# Side-chain swaps in a nanobody against an IS66 Orf2 like protein

The starting design is a nanobody (VHH) that rests all three CDR loops on a largely hydrophobic patch of strands and loops in its target, an IS66 Orf2 like protein from Planctomycetia.

Target: MIALTGSLRVFVCTQPADMRRSFDGLCGMAQNLMKQDPLSGHLFLFRNRNRDRLKILYWNNDGLVIWYKRLEQGTWQVPWRAPHFLIQML

Starting binder: QVQLVESGGGLVRTGGSLRLSCAASGSISDVSLTKWYRQAPGLQREWIATILFDGRTHYASSVEGRFTGSRENEETVYLYLNNLEPEDTAVYYCEVIDLFRLASYWGQGTQVTVSS

Folding the sequences together gives this model.
């Protein structure tokens, strides 16, 4: 969990997410698996099993946003022992 | 391997202004954010500002209205310090969080000293 401000955080889902999920599906994961409010303004990060796809779900004042990237080569790097924030599990 | 360098600190009189910069020596993803902190001698490091990848900014109440953050590009962020007071004297640090790589980078800090 990475703090953005005093009240805002980055939550990284430790379980792979099906990238066919869109707004309602990812909101369900934030609510049910992470126990967080998807409308809070927090950033919610989801990756697929192969780690070549990343979605970030967040509320941006008046709507939900999904930022979505597919790597065409390589995988999304997750440093196991990075300082302080990158191994924070929900 | 990314290194961050803060610069722009210095000695300034009360009421003065400075522009701090946080510059990365390597590639930072387009989903990154920059946090600014400061640490006065003998005190804990204090969060003061966050600049999000979508342009939103957030400030601690102690600096809101006086400090303004702006993102120049993925590798460079500025923090404008206006109407400085002696209580703003501290070492200022930037932290860049790359959400794509899940990596955090820190600079070594830049000293800001505000004289009365």

Numbering is sequential along each chain, not by an antibody scheme. In the binder's CDR1, V31 lies against target I56 and W67. In CDR2, F53 meets target Y58, and H58 meets target L8. In CDR3, L99 covers target V10, L102 reaches target V12, W76 and V78, and F100 nestles among target L54, W67, K69, L71 and W76.

Nothing here is measured: the structures are predictions, and each effect on binding is a computed judgment of the modelled interface. Every mutant is built from, and compared with, the best design so far, called the incumbent.

## 1. Position 103

Q: Binder A103, in CDR3, makes no lasting contact with the target. What follows from A to K at position 103?

A: The swap is predicted to be neutral and is not kept. The lysine finds no steady partner either.

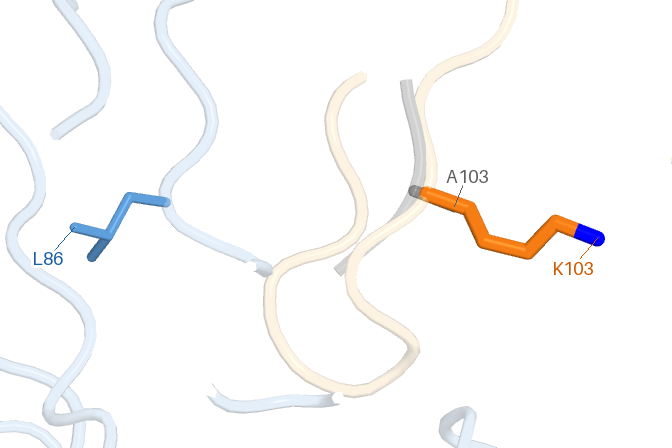
A to K at position 103 near target L86, with the old side chain gray, the new one orange and target residues blue. Each close-up shows one of several predicted models, with close polar atoms joined by dashes; the text goes by what most predictions agree on, which may be fewer bonds.

## 2. Positions 31 and 101

Q: Binder V31 contacts target I56 and W67, while R101 grazes target W76 and Q77. How do V to W at position 31 and R to H at position 101 fare together?

A: Predicted binding is about the same, so the incumbent stays. W31 adds target L54 and K69, and H101 makes no lasting contact. The binder moves, gaining contacts elsewhere but parting its F53 from target Y58, so gains and losses may cancel.

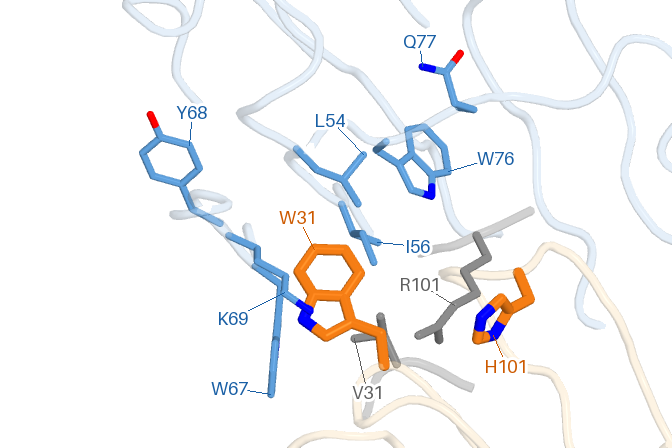
V to W at position 31 and R to H at position 101, with target L54, I56, W67, K69, W76 and Q77.

## 3. Positions 32 and 100

Q: Binder S32, in CDR1, has no steady partner. F100 sits among target L54, W67, K69, L71 and W76, with a backbone hydrogen bond to W76. What about S to Y at position 32 with F to R at position 100?

A: The pair is expected to enhance affinity, and this mutant becomes the incumbent. Y32 makes no lasting contact. R100 keeps target L71 and W76, hydrogen-bonds to the backbone of Q73 and pairs backbone to backbone with Q77. The binder resettles, bringing its F53 onto target I56 and W67. Arginine's long stem and polar tip plausibly suit this loop, though neither swap can be credited alone.

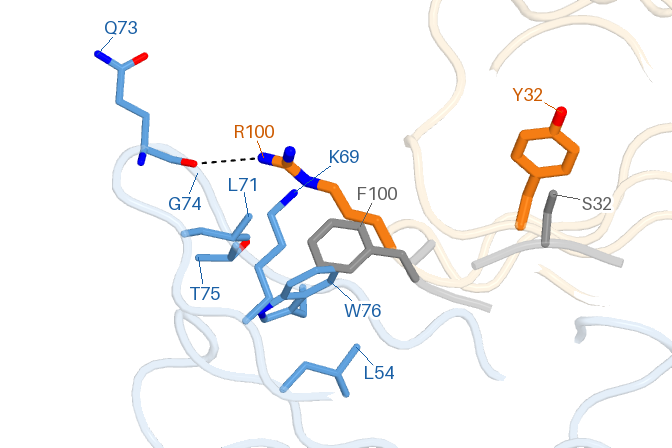
F to R at position 100 and S to Y at position 32, with target L54, K69, L71, Q73 and W76.

## 4. Positions 33 and 102

Q: Binder L33, in CDR1, brushes target V10 and L43, and L102 lies against target V12, Q77, V78 and P79. What comes of L to W at position 33 with L to F at position 102?

A: The mutant is inferior by the score and is dropped. W33 rests on target V10, but F102 retains only V78 and P79 as the binder shifts. One or both rings may be too bulky for the original seating.

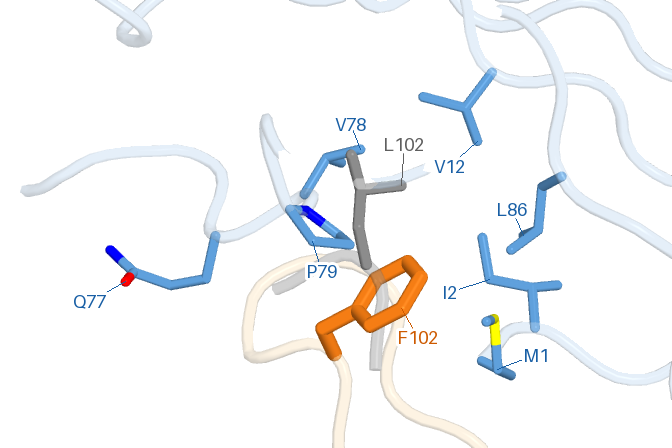
L to F at position 102, with target V12, Q77, V78 and P79.

## 5. Positions 101 and 102

Q: Binder R101 just reaches target Q77, and L102 covers target V12, Q77, V78 and P79. What happens with R to Y at position 101 and L to E at position 102?

A: Predicted binding diminishes sharply, and both swaps are discarded. The binder cannot be placed reliably, so no contacts can be read. A charge on this nonpolar patch is a likely cause, but the tyrosine may contribute.

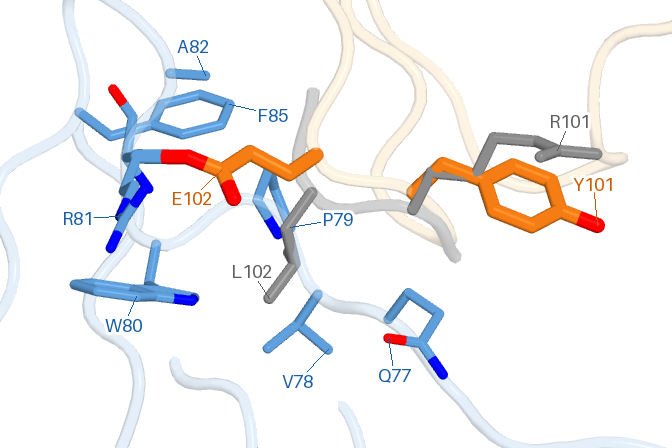
L to E at position 102 and R to Y at position 101, with target Q77, V78 and P79.

## 6. Position 50

Q: Binder T50, in CDR2, only skims target L8. What does T to R at position 50 do?

A: It is expected neither to help nor to hurt, and threonine stays. R50 leans on target L8 and hydrogen-bonds to the backbone of G6, while the binder moves and its L33 meets target L90. The cost of burying a charge may offset these additions.

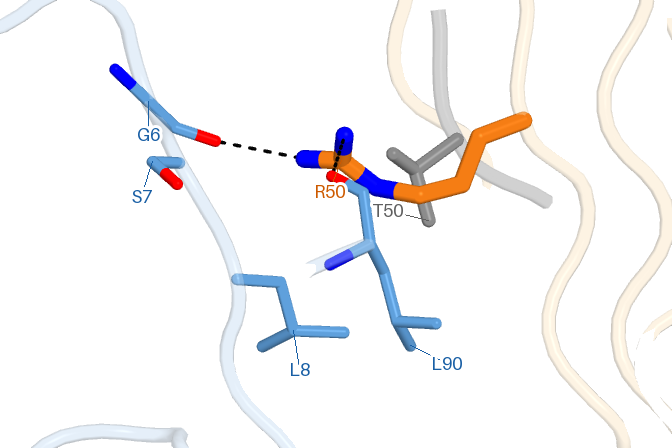
T to R at position 50, with target G6, S7, L8 and L90.

## 7. Position 97

Q: Binder I97, in CDR3, has no stable contact with the target. How does I to V at position 97 compare?

A: The swap is predicted to be beneficial and joins the incumbent. Valine, one carbon smaller, has no stable contact either, so the contacts do not explain the gain.

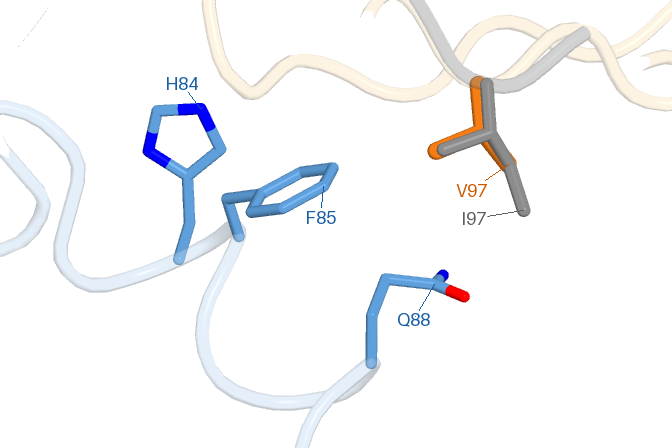
I to V at position 97, with target H84, F85 and Q88.

## 8. Position 50

Q: Binder T50 now lightly touches target S7 and L8. What is the effect of T to W at position 50?

A: Affinity is expected to fall, so the swap is set aside. W50 lies against target L8, but binder L52 loses that same residue and binder R56 loses target N60. The rigid ring seems to displace its neighbours.

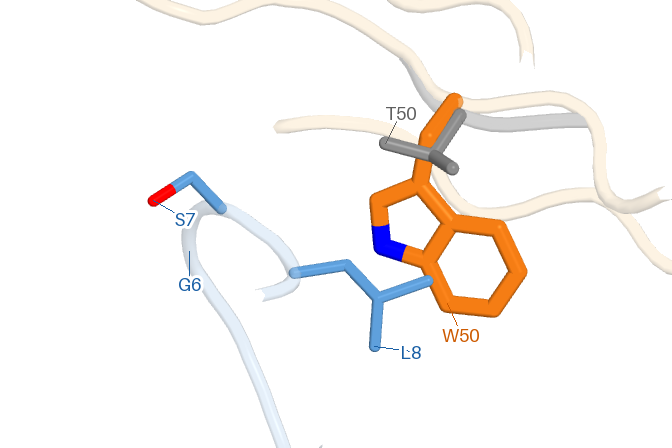
T to W at position 50, with target G6, S7 and L8.

## 9. Positions 52 and 100

Q: Binder L52, in CDR2, contacts target L8 and L43. R100 lies along target L71 and W76 and bonds through its backbone to Q77. What about L to V at position 52 with R to Y at position 100?

A: This pair is predicted to be strongly deleterious, and the incumbent stands. V52 hardly reaches target L8, while Y100 sits much as the original phenylalanine did. The binder shifts, breaking the salt bridge from its D30 to target K69 and the hydrogen bonds from its K35 to target S7 and L8. New nonpolar contacts apparently cannot make up for these, and either swap could be responsible.

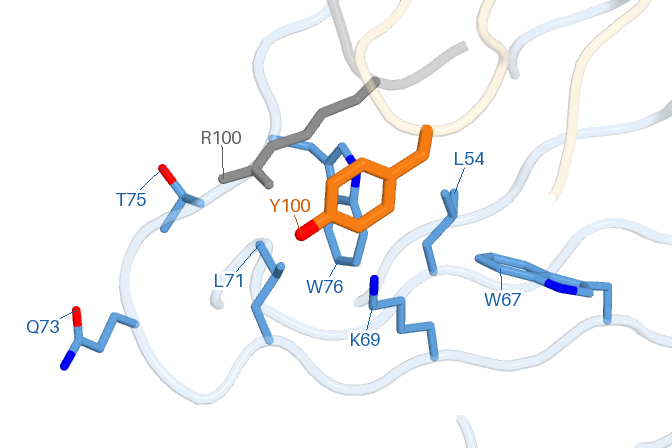
R to Y at position 100, with target W67, K69, L71 and W76.

## 10. Position 52

Q: Binder L52 spans target L8 and L43. What results from L to W at position 52 alone?

A: The mutant is far inferior by the score, and leucine remains. W52 touches the same target residues, but binder K35 loses its bonds to target S7 and L8, and framework W47 slips from target S7 to T5. The larger side chain probably pushes this target loop out of place.

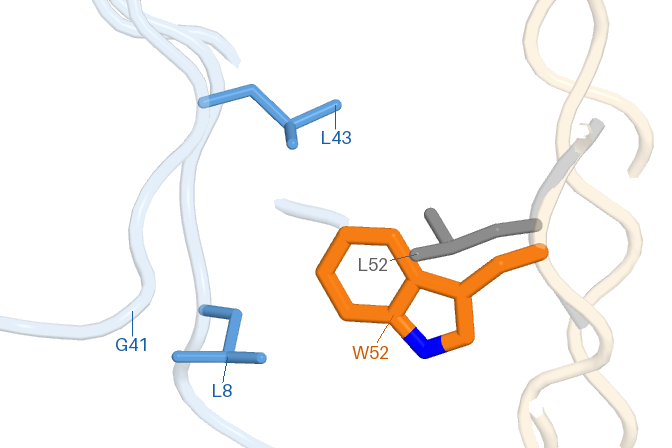
L to W at position 52, with target L8, G41 and L43.

## 11. Position 33

Q: Binder L33 sits at the edge of contact with target L8, V10 and L43. How does L to F at position 33 fare?

A: It is expected to hurt binding and is not carried forward. F33 settles against target V10 and L90, yet binder K35 again loses its hydrogen bonds and binder W47 leaves target S7. The added packing appears to be worth less than that hold on the loop.

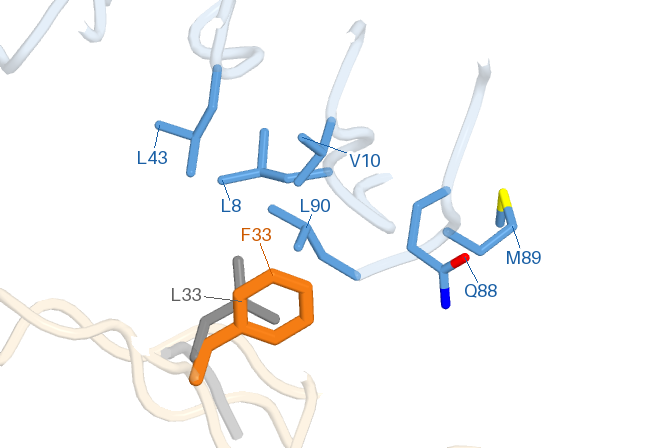
L to F at position 33, with target L8, V10, L43 and L90.

## 12. Positions 98 and 102

Q: Binder D98, in CDR3, has no regular partner, whereas L102 contacts target V12, Q77, V78 and P79. What follows from D to E at position 98 with L to V at position 102?

A: Together they are expected to reduce affinity greatly, and neither is kept. E98 remains unpartnered and V102 holds only target P79. The binder moves, and its K35 and W47 lose their contacts around target S7. Valine may be too short, though the swaps are not separated.

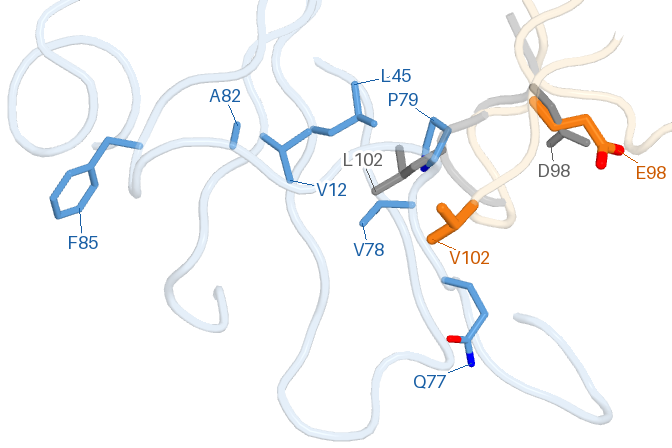
L to V at position 102 and D to E at position 98, with target V12, Q77, V78 and P79.

## 13. Position 103

Q: Binder A103 still lacks a steady target contact. What does A to K at position 103 do in the present incumbent?

A: Here it is predicted to boost binding, and it is adopted. K103 has no lasting partner, so the contacts offer no reason. The same swap was neutral in mutant 1, suggesting that its effect depends on the changes since made at binder positions 32, 97 and 100.

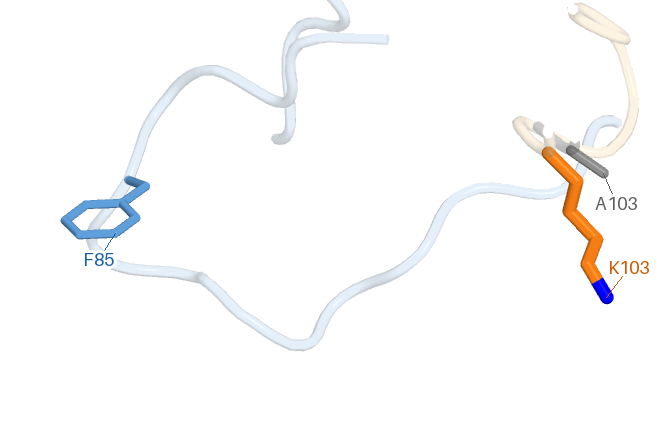
A to K at position 103, with target F85.

## 14. Position 102

Q: Binder L102 now sits among target V12, Q77, P79 and L90. What happens with L to F at position 102 on its own?

A: The swap is predicted to be deleterious, so the incumbent holds. F102 gains target L45 and V78 but gives up L90, and binder R100 trades its bond to the backbone of target T75 for one to Q73. The ring touches more, yet seems to fit less well.

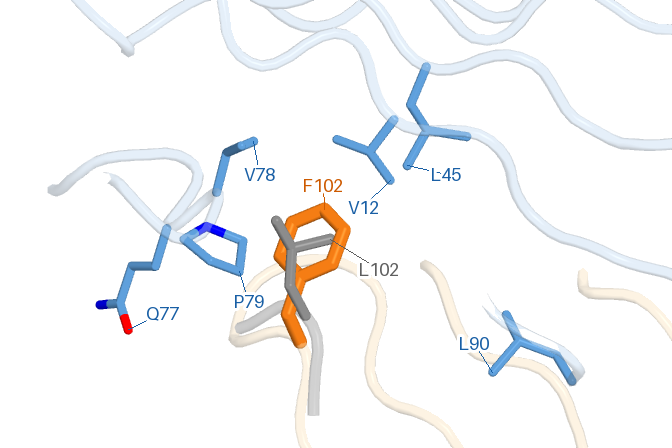
L to F at position 102, with target V12, L45, Q77, V78, P79 and L90.

## 15. Positions 53 and 97

Q: Binder F53 rests on target I56 and W67, and V97 now touches target L90. What comes of F to A at position 53 with V to I at position 97?

A: A large loss of affinity is predicted, and the pair is dropped. No dependable arrangement of the complex emerges. Removing the ring probably uncovers a hydrophobic patch, but the second swap also undoes the gain of mutant 7.

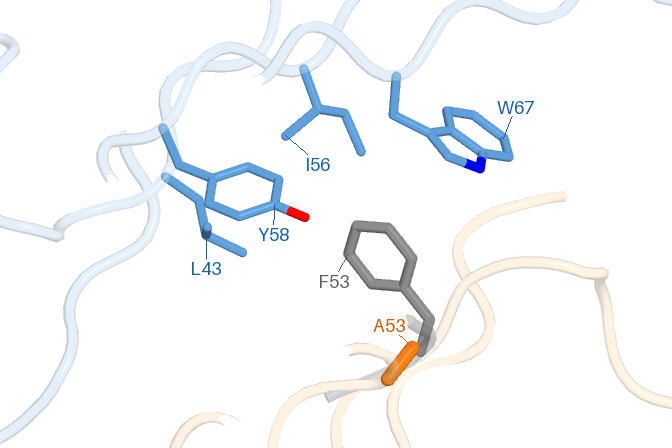
F to A at position 53, with target L43, I56, Y58 and W67.

## 16. Position 56

Q: Binder R56, in CDR2, lies on target Y58 and hydrogen-bonds to the backbone of W59. How does R to V at position 56 compare?

A: The two designs are about level by the score, and arginine stays. V56 loses both contacts, while binder L52 picks up target Y58 and binder R100 bonds to the backbone of target Q73. These may compensate.

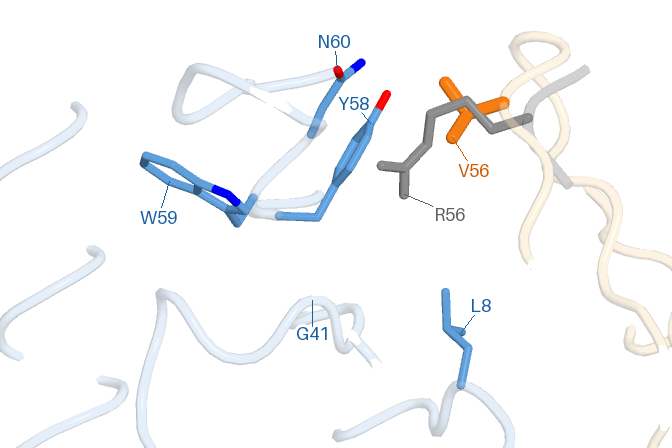
R to V at position 56, with target Y58, W59 and N60.

## 17. Position 102

Q: Binder L102 contacts target V12, Q77, P79 and L90. What is the effect of L to H at position 102?

A: It is expected to hurt badly, and leucine is retained. The binder's placement becomes uncertain. A polar ring probably suits these mostly nonpolar surroundings poorly.

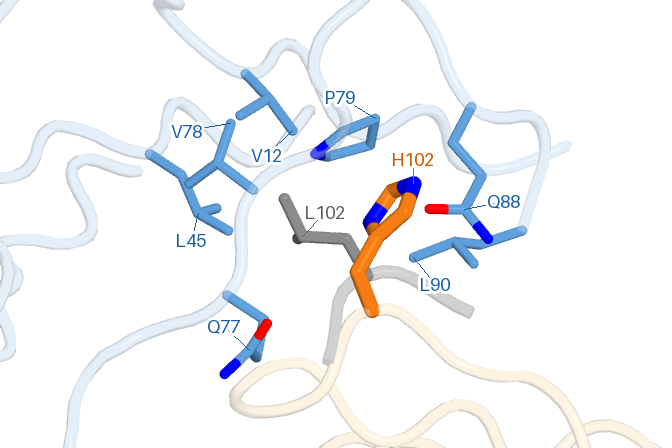
L to H at position 102, with target V12, Q77, P79 and L90.

## 18. Position 53

Q: Binder F53 covers target I56 and W67. What does F to Y at position 53 bring?

A: The swap is predicted to diminish binding and is left out. Y53 keeps both partners, though binder L102 loses target L90. The added hydroxyl may be awkward on this hydrophobic surface, but the contacts give no clear cause.

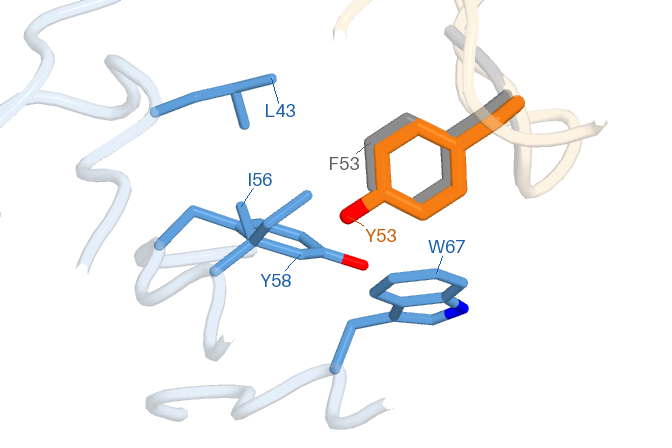
F to Y at position 53, with target L43, I56, Y58 and W67.

## 19. Position 102

Q: Binder L102 lies against target V12, Q77, P79 and L90. How does L to D at position 102 fare?

A: Affinity is expected to drop steeply, so the incumbent is unchanged. The prediction settles on no trustworthy position for the binder. Aspartate is short and charged, and would likely shed water here with little in return.

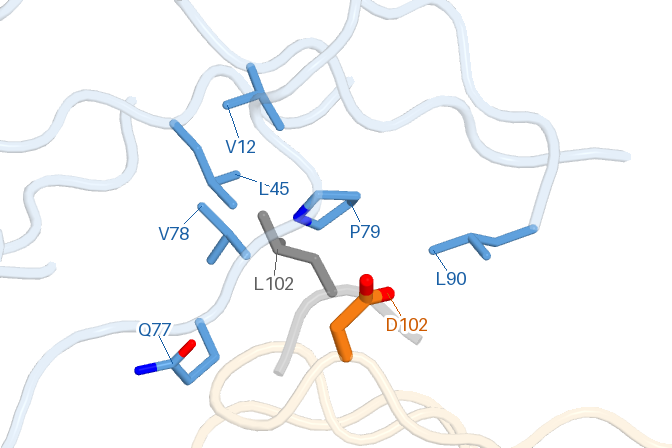
L to D at position 102, with target V12, Q77, P79 and L90.

## The final design and what the target wants

The best design is mutant 13, which carries S to Y at position 32, I to V at position 97, F to R at position 100 and A to K at position 103. It is far superior to the start by the score, and its interface is predicted with confidence.

Final binder: QVQLVESGGGLVRTGGSLRLSCAASGSISDVYLTKWYRQAPGLQREWIATILFDGRTHYASSVEGRFTGSRENEETVYLYLNNLEPEDTAVYYCEVVDLRRLKSYWGQGTQVTVSS

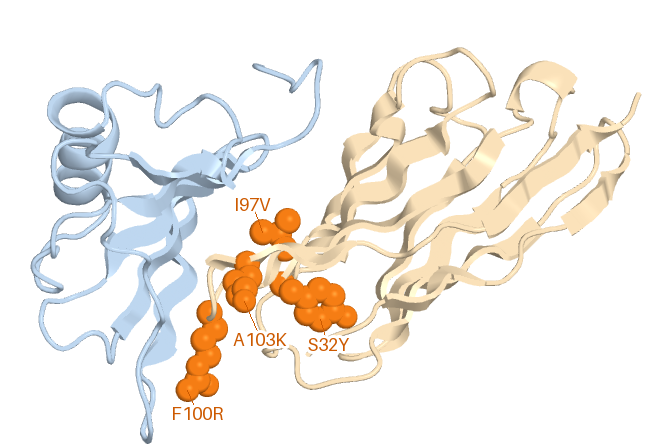
The whole final complex, with the target pale blue, the binder pale orange and side chains that differ from the start as orange spheres.

The predictions favor a closely fitted hydrophobic centre: binder L102 against target V12, Q77, P79 and L90, binder F53 on target I56 and W67, and binder L52 on target L8 and L43. Binder V31, V97 and L99 extend this surface.

Around it they favor polar anchors. Binder R100 lies along target L71 and W76 and bonds to the backbone of T75 and Q77, though its benefit is seen only together with Y32. Binder D30 pairs with target K69, and binder K35 and W47 hold the target loop from G6 to L8, a grip weakened in several poorer mutants. Binder R56 appears replaceable, while K103 is favored in this background for no visible reason.

The predictions disfavor larger rings at binder positions 33, 50 and 52, a hydroxyl on F53, and every tested replacement of L102, especially polar or charged ones. Extra contacts are not expected to help when they cost the ones already holding the binder in place.